A nanobody against a bacterial DUF4926 domain

A tyrosine on a strand near the start of the chain was the landmark of this site on a bacterial DUF4926 domain-containing protein. Beside it lay a phenylalanine, an isoleucine, several acidic residues and a loop.

The target sequence: MKFKLYQEVVLLSDILEKNLKKGDIATVIDFHPSKHTADGYSLEVFNALGDTIAVLTLPESGIDELKESEVLSIRVLENI

The starting nanobody: QVQLVESGGGLVQPGRSLRLSCAASGYSISRGASAWYRQAPGKQRELVASIFVLGNIHYADSVKGRFTISRDNGKNTVYLQMNSLKPEDTAVYYCNVGKGRYWGQGTQVTVSS

Structure prediction before any mutation:
Amino acid sequence: MKFKLYQEVVLLSDILEKNLKKGDIATVIDFHPSKHTADGYSLEVFNALGDTIAVLTLPESGIDELKESEVLSIRVLENI
Amino acid sequence: QVQLVESGGGLVQPGRSLRLSCAASGYSISRGASAWYRQAPGKQRELVASIFVLGNIHYADSVKGRFTISRDNGKNTVYLQMNSLKPEDTAVYYCNVGKGRYWGQGTQVTVSS
């Protein structure tokens, strides 16, 4: 598996139905290997106060590792 | 006003078991992830186990198969069952809730050879 359990990753695209956007940070909480399709990862997303705001599954291509060249910043959630 | 109170630590012989409890007040543990960390003297604090909002669980490699994290949302309490204890498990164990936001004072676990 490319990403480890409990690793932080970045979303590579918007997930509008979950009020999530490209650049949001998630924690890997499960791994779903597949022989015939891309491997999948279950993710949990937290707000700045540590509350869970989403749980979702994305293919490996939908996430990436955090990089030294990146600085985290605050995004205000839309529509509460 | 959030308090986490760890209990259940102590001195035990290798191969024995302990169960740690972390009673939270002022914060509902059902709102996010809960975890146990430990820190031995002279070492960095390390993650031991996490339990996520829908029940997914992660363990450090060093404790897999020996430790079990659980929670009781009704009692607002997180647990760590520690079986087959080894001297290298000796550390202060800290409860953490709210994905790193709230920490307990710690409970000492000592496994004497």

All structures and outcomes here came from computation, and none from experiment. Residues are numbered sequentially along each chain.

At the start, the nanobody's CDR2 lay across the target's strands, its framework met target Tyr6, and CDR1 and CDR3 reached the loop around target Asp51. Each variant was compared with the best so far, the working design.

The first variant was H58F, in CDR2, where the histidine rested against target Tyr6. Predicted affinity improved greatly, and this became the working design. The phenylalanine lay against target Leu5 instead, and a nonpolar ring probably suited that greasy neighbour.

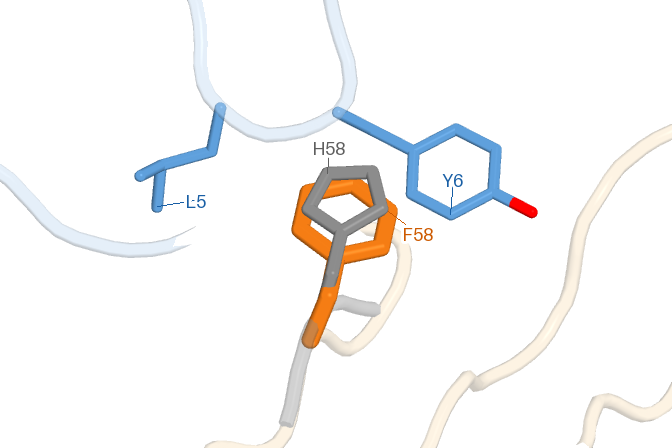
H58F beside target Leu5 and Tyr6, with the old side chain gray, the new one orange and target residues blue. The close-ups each come from a single predicted structure, whose polar contacts are dashed; the text follows the consensus of the predictions, so the two can differ.

Next came Y27H in CDR1 with G98Y and K99T in CDR3. Binder Tyr27 had hydrogen-bonded to target Asp51, Gly98 had grazed target Leu49 and Gly50, and Lys99 had leaned on target Thr27 and Phe46. Predicted affinity went down sharply. No reliable pose emerged, and the blame could not be divided.

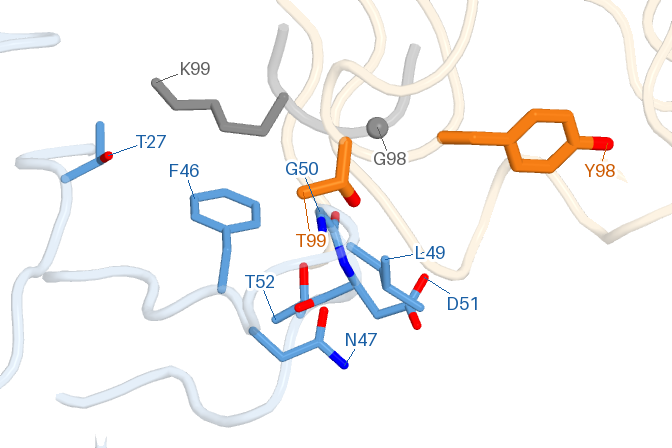
K99T and G98Y laid onto the earlier pose, near target Thr27, Phe46, Leu49 and Gly50.

Another variant combined A33L, V53S, F58R and R101Q. On the target, the alanine had touched Phe46, the valine Glu44 and Thr52, the phenylalanine Leu5, and the arginine Leu49. Modelled binding dropped steeply. The nanobody could not be placed with confidence, so contacts offered no explanation.

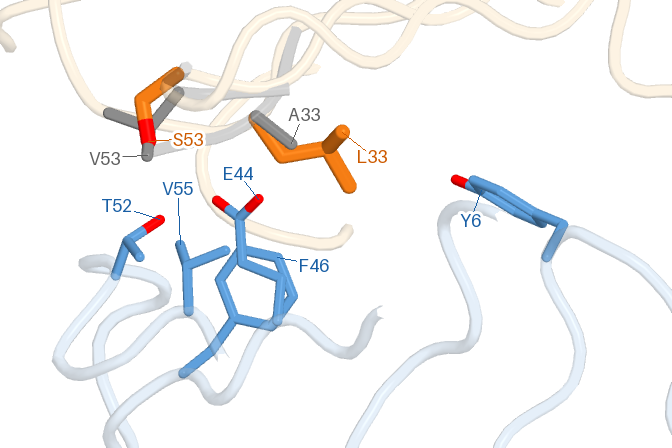
V53S and A33L laid onto the earlier pose, near target Tyr6, Glu44, Phe46 and Thr52.

V53A was then tried alone. This CDR2 valine had packed against target Glu44 and Thr52, its backbone hydrogen-bonding to the glutamate. Computed affinity worsened. Alanine kept the bond and the threonine contact but no longer packed against the glutamate, which was the likely cost.

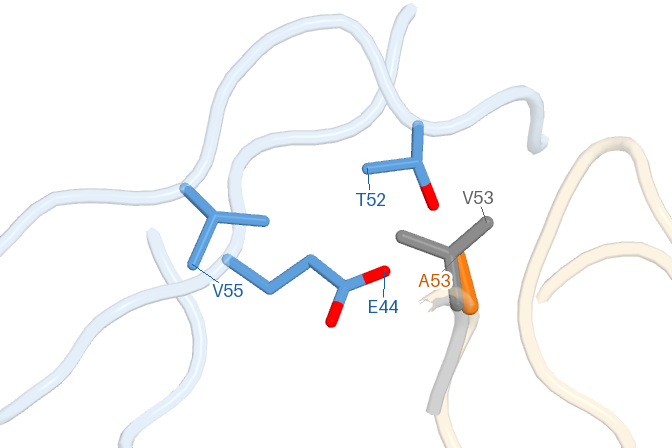
V53A with target Glu44, Thr52 and Val55.

F52Y added a hydroxyl to the CDR2 ring nestled among target Tyr6, Thr27, Ile29, Glu44 and Phe46. Predicted affinity went far down. The tyrosine kept the same neighbours, while binder Ser50 lost its packing against target Tyr6. Perhaps the hydroxyl crowded the site, or shed its water without finding a partner.

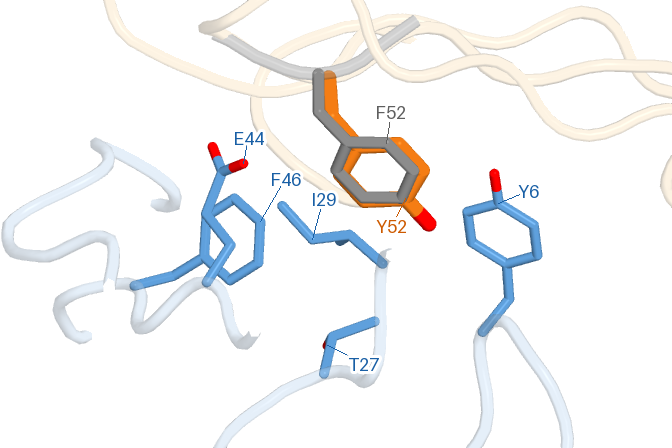
F52Y among target Tyr6, Thr27, Ile29, Glu44 and Phe46.

In CDR1, R31K replaced an arginine that formed a salt bridge with target Asp51 and a backbone hydrogen bond with target Thr52. Modelled binding stayed about level, and the arginine was retained. Lysine lost the bridge but still touched the aspartate and made the backbone bond, suggesting that the bridge added little.

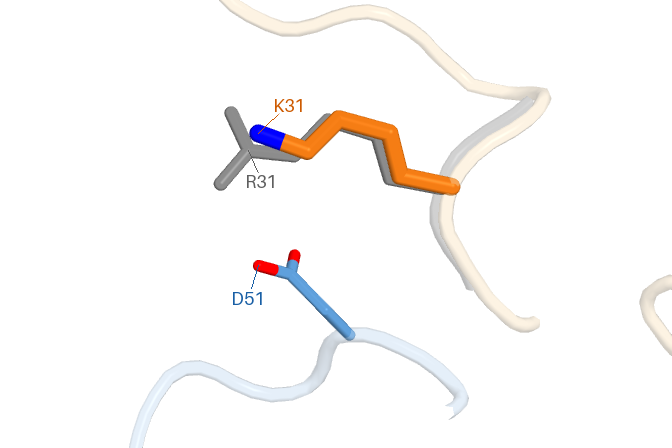
R31K beside target Asp51.

S28T, A33M and N56H came together. Binder Ser28 had no steady partner, Ala33 touched target Phe46, and Asn56 lay on target Ile29 while hydrogen-bonding to target Asp30. Expected affinity worsened. Methionine additionally reached target Tyr6, and binder Lys99 gained a salt bridge with target Glu8. Histidine kept the asparagine's neighbours but lost its hydrogen bond, which may have outweighed those gains.

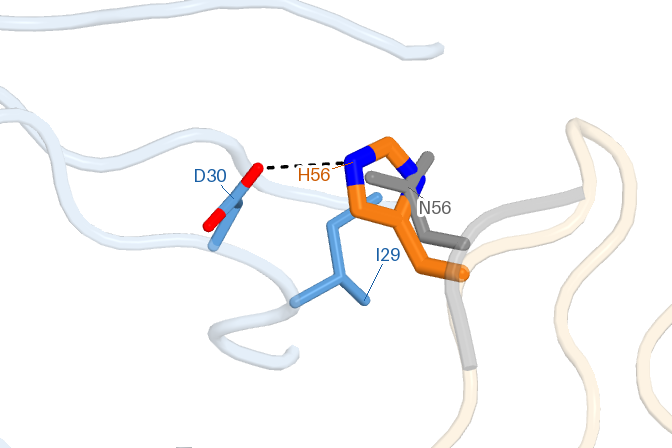
N56H beside target Ile29 and Asp30.

The next variant carried G32S and A33M in CDR1 with G98R in CDR3. Both glycines had only brushed the target loop, and the alanine had met target Phe46. Predicted affinity went up, and all three changes entered the working design. Serine hydrogen-bonded to the backbone of target Gly50, and methionine spanned target Tyr6 and Phe46. Arginine paired with target Asp51 and bonded to the backbone of target Leu49, a backbone that binder Arg101 now reached too. Fuller coverage of the site probably helped, though no change was isolated.

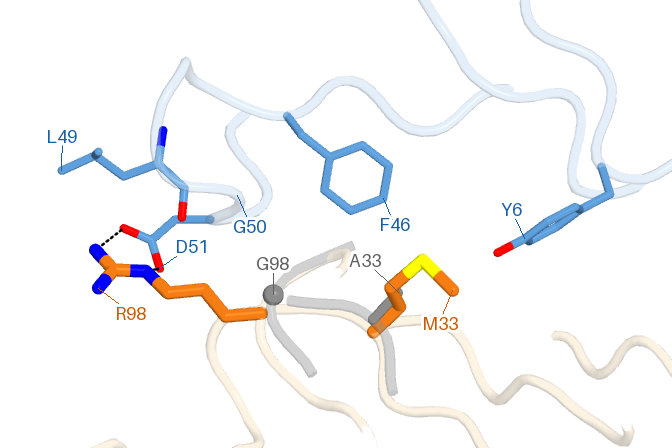
A33M and G98R with target Tyr6, Phe46, Leu49, Gly50 and Asp51.

K99H replaced the CDR3 lysine then lying against target Phe46 and Gly50. Computed binding held roughly steady, and lysine stayed. Histidine made the same contacts, so packing may have mattered more here than a full positive charge.

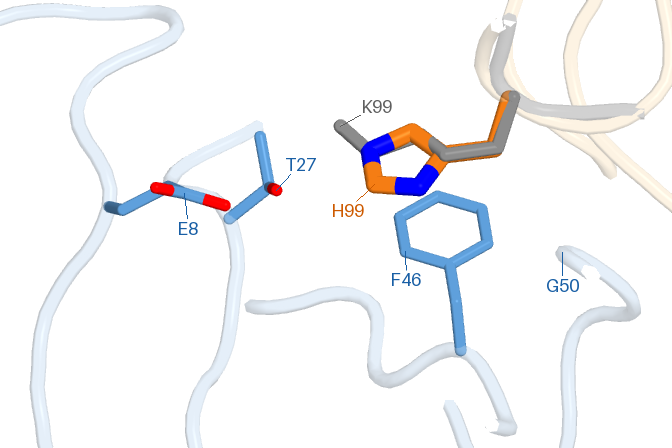
K99H with target Glu8, Thr27, Phe46 and Gly50.

Y27F, R31Y, S32T and R98K all replaced residues that touched target Asp51. Predicted affinity worsened greatly. The hydrogen bond from binder position 27, the salt bridge from 31 and the packing from 32 vanished. Lys98 kept its salt bridge, but both it and binder Arg101 lacked the bonds to the backbone of target Leu49. Together, these losses probably loosened the hold on the loop.

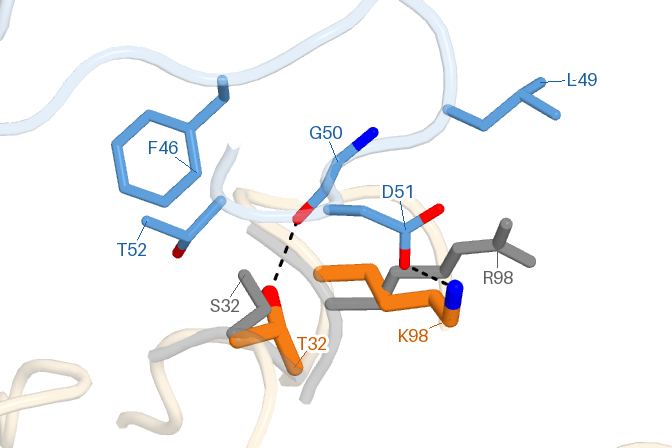
R98K and S32T near target Leu49, Gly50, Asp51 and Thr52.

CDR2 then received S50V, V53A, L54A and F58I. On the target, the serine had grazed Tyr6, the valine had met Glu44 and Thr52, the leucine Val55, and the phenylalanine Leu5. Expected affinity went up, making this the working design. Binder Val50 and Ile58 both pressed against target Tyr6, and Ala54 added a backbone hydrogen bond to target Glu44. Since V53A alone had hurt, its companions probably compensated for it or altered its setting.

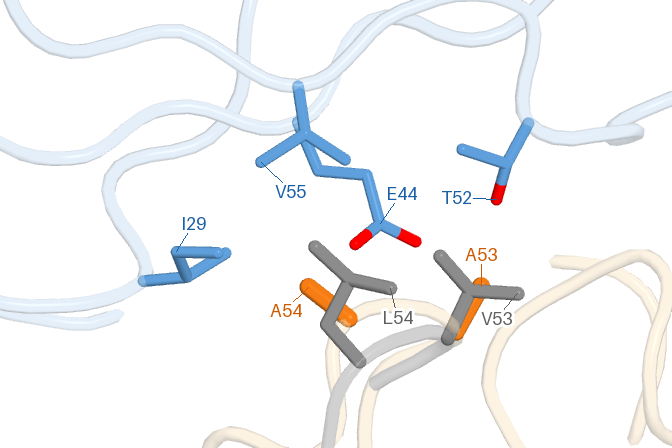
V53A and L54A with target Ile29, Glu44, Thr52 and Val55.

R98A removed the CDR3 side chain that engaged target Leu49, Gly50 and Asp51. Modelled binding stayed about level, and the working design kept arginine. Alanine touched only the glycine, and binder Met33 slipped off target Tyr6. For all its contacts, the arginine apparently contributed little net benefit.

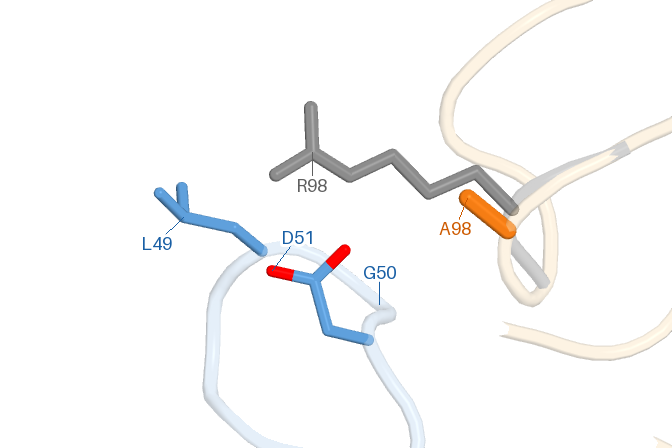
R98A beside target Leu49, Gly50 and Asp51.

Y27H, now alone, replaced the CDR1 tyrosine that hydrogen-bonded to target Asp51. Computed affinity worsened. Histidine scarcely reached the aspartate, and binder Lys99 lost contact with target Gly50. The shorter side chain probably could not span the gap as the tyrosine had.

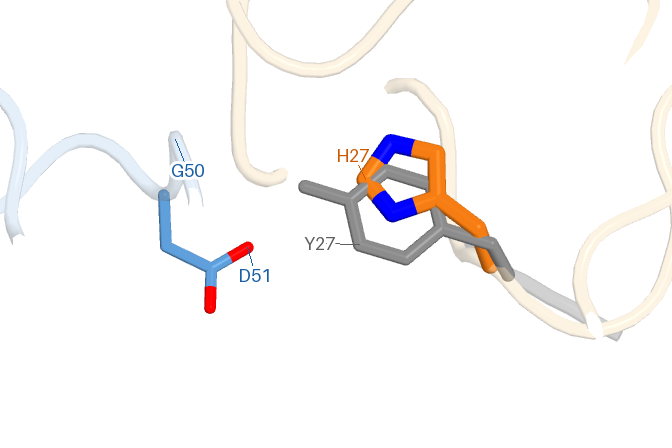
Y27H beside target Gly50 and Asp51.

Y27R, V50N and F52P changed that same tyrosine, the valine on target Tyr6, and the phenylalanine seated on the target's strands. Predicted affinity went down steeply, with no trustworthy pose. Losing the central ring was a plausible cause, but the other changes could have contributed.

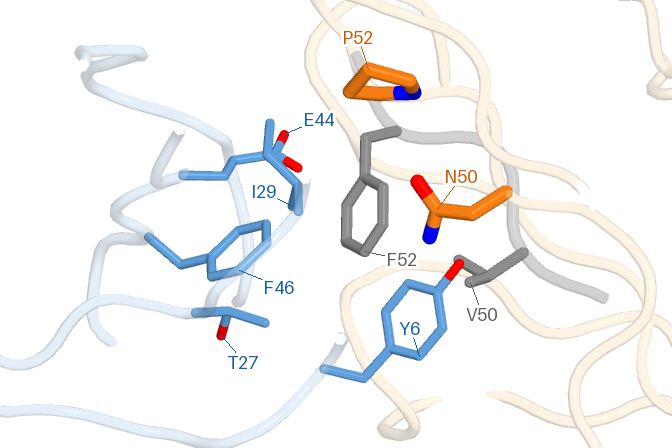
F52P and V50N with target Tyr6, Thr27, Ile29, Glu44 and Phe46.

Then came S32N, A53T, N56R and R101Y. The old residues had all hydrogen-bonded to the target: serine to Gly50, the alanine backbone to Glu44, asparagine to Asp30, and arginine to Ala48 and Leu49. Modelled binding dropped sharply. Binder Arg56 gained a salt bridge with target Asp30, and Thr53 bonded to target Glu44 and Thr52. However, binder Asn32 and Tyr101 only skimmed the loop, and Tyr27 and Arg31 lost their bonds to target Asp51. The new bonds seemingly could not repay those losses.

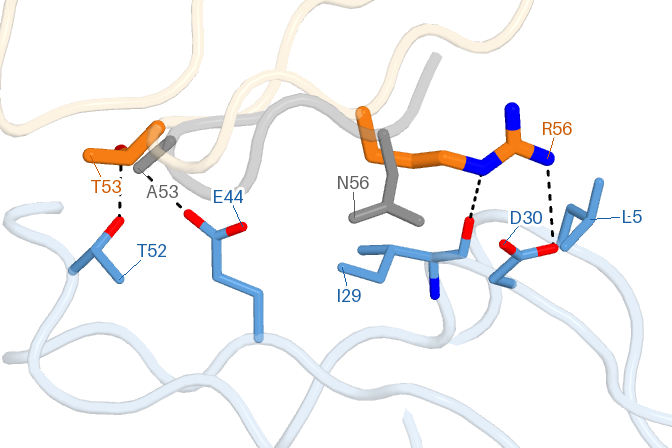
N56R and A53T near target Ile29, Asp30, Glu44 and Thr52.

K99T replaced the CDR3 lysine, which by then paired with target Glu8 while lying on target Phe46 and Gly50. Predicted affinity worsened greatly, and no dependable pose was found. Because histidine had been tolerated, the short, branched shape of threonine was a likelier problem than lost charge alone.

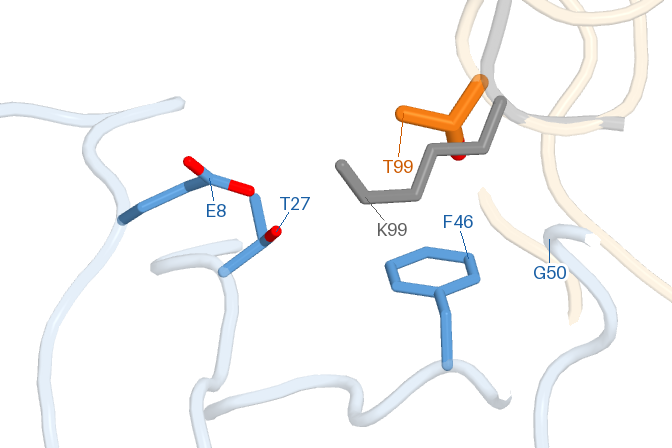
K99T laid onto the earlier pose, near target Glu8, Thr27, Phe46 and Gly50.

The best design overall carried G32S, A33M, S50V, V53A, L54A, H58I and G98R. It was predicted to bind far better than the start, with a confidently modelled interface.

Its sequence: QVQLVESGGGLVQPGRSLRLSCAASGYSISRSMSAWYRQAPGKQRELVAVIFAAGNIIYADSVKGRFTISRDNGKNTVYLQMNSLKPEDTAVYYCNVRKGRYWGQGTQVTVSS

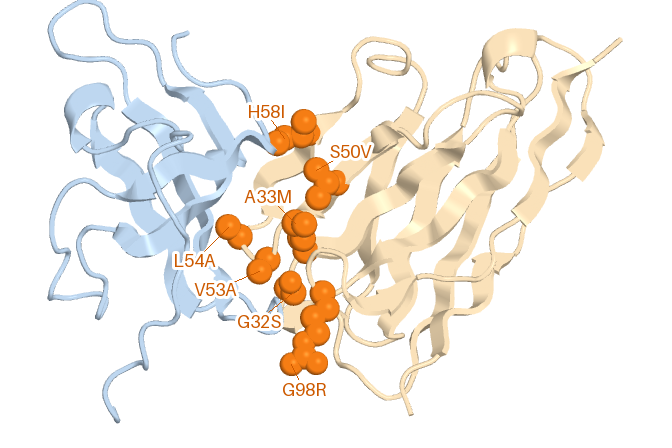
The final complex, with the target pale blue, the binder pale orange and side chains that differ from the start as orange spheres.

So what did this target want? On the strands, the predictions favored phenylalanine at binder position 52, and nonpolar side chains around target Tyr6: Met33, Val50 and Ile58, each adopted as part of a group, beside framework Tyr37 and Leu47. They also favored a CDR2 backbone bonded to target Glu44 and, less certainly, asparagine at 56 facing target Asp30.

At the target loop, they favored binder Tyr27 reaching target Asp51, hydrogen bonds to the target backbone from positions 31, 32 and 101, and lysine or histidine at 99 against target Phe46. The salt bridges from binder positions 31 and 98 each appeared dispensable. The changes to avoid were tyrosine at 52, threonine at 99, histidine at 27, alanine at 53 on its own, and any set that gave up several bonds to the loop at once.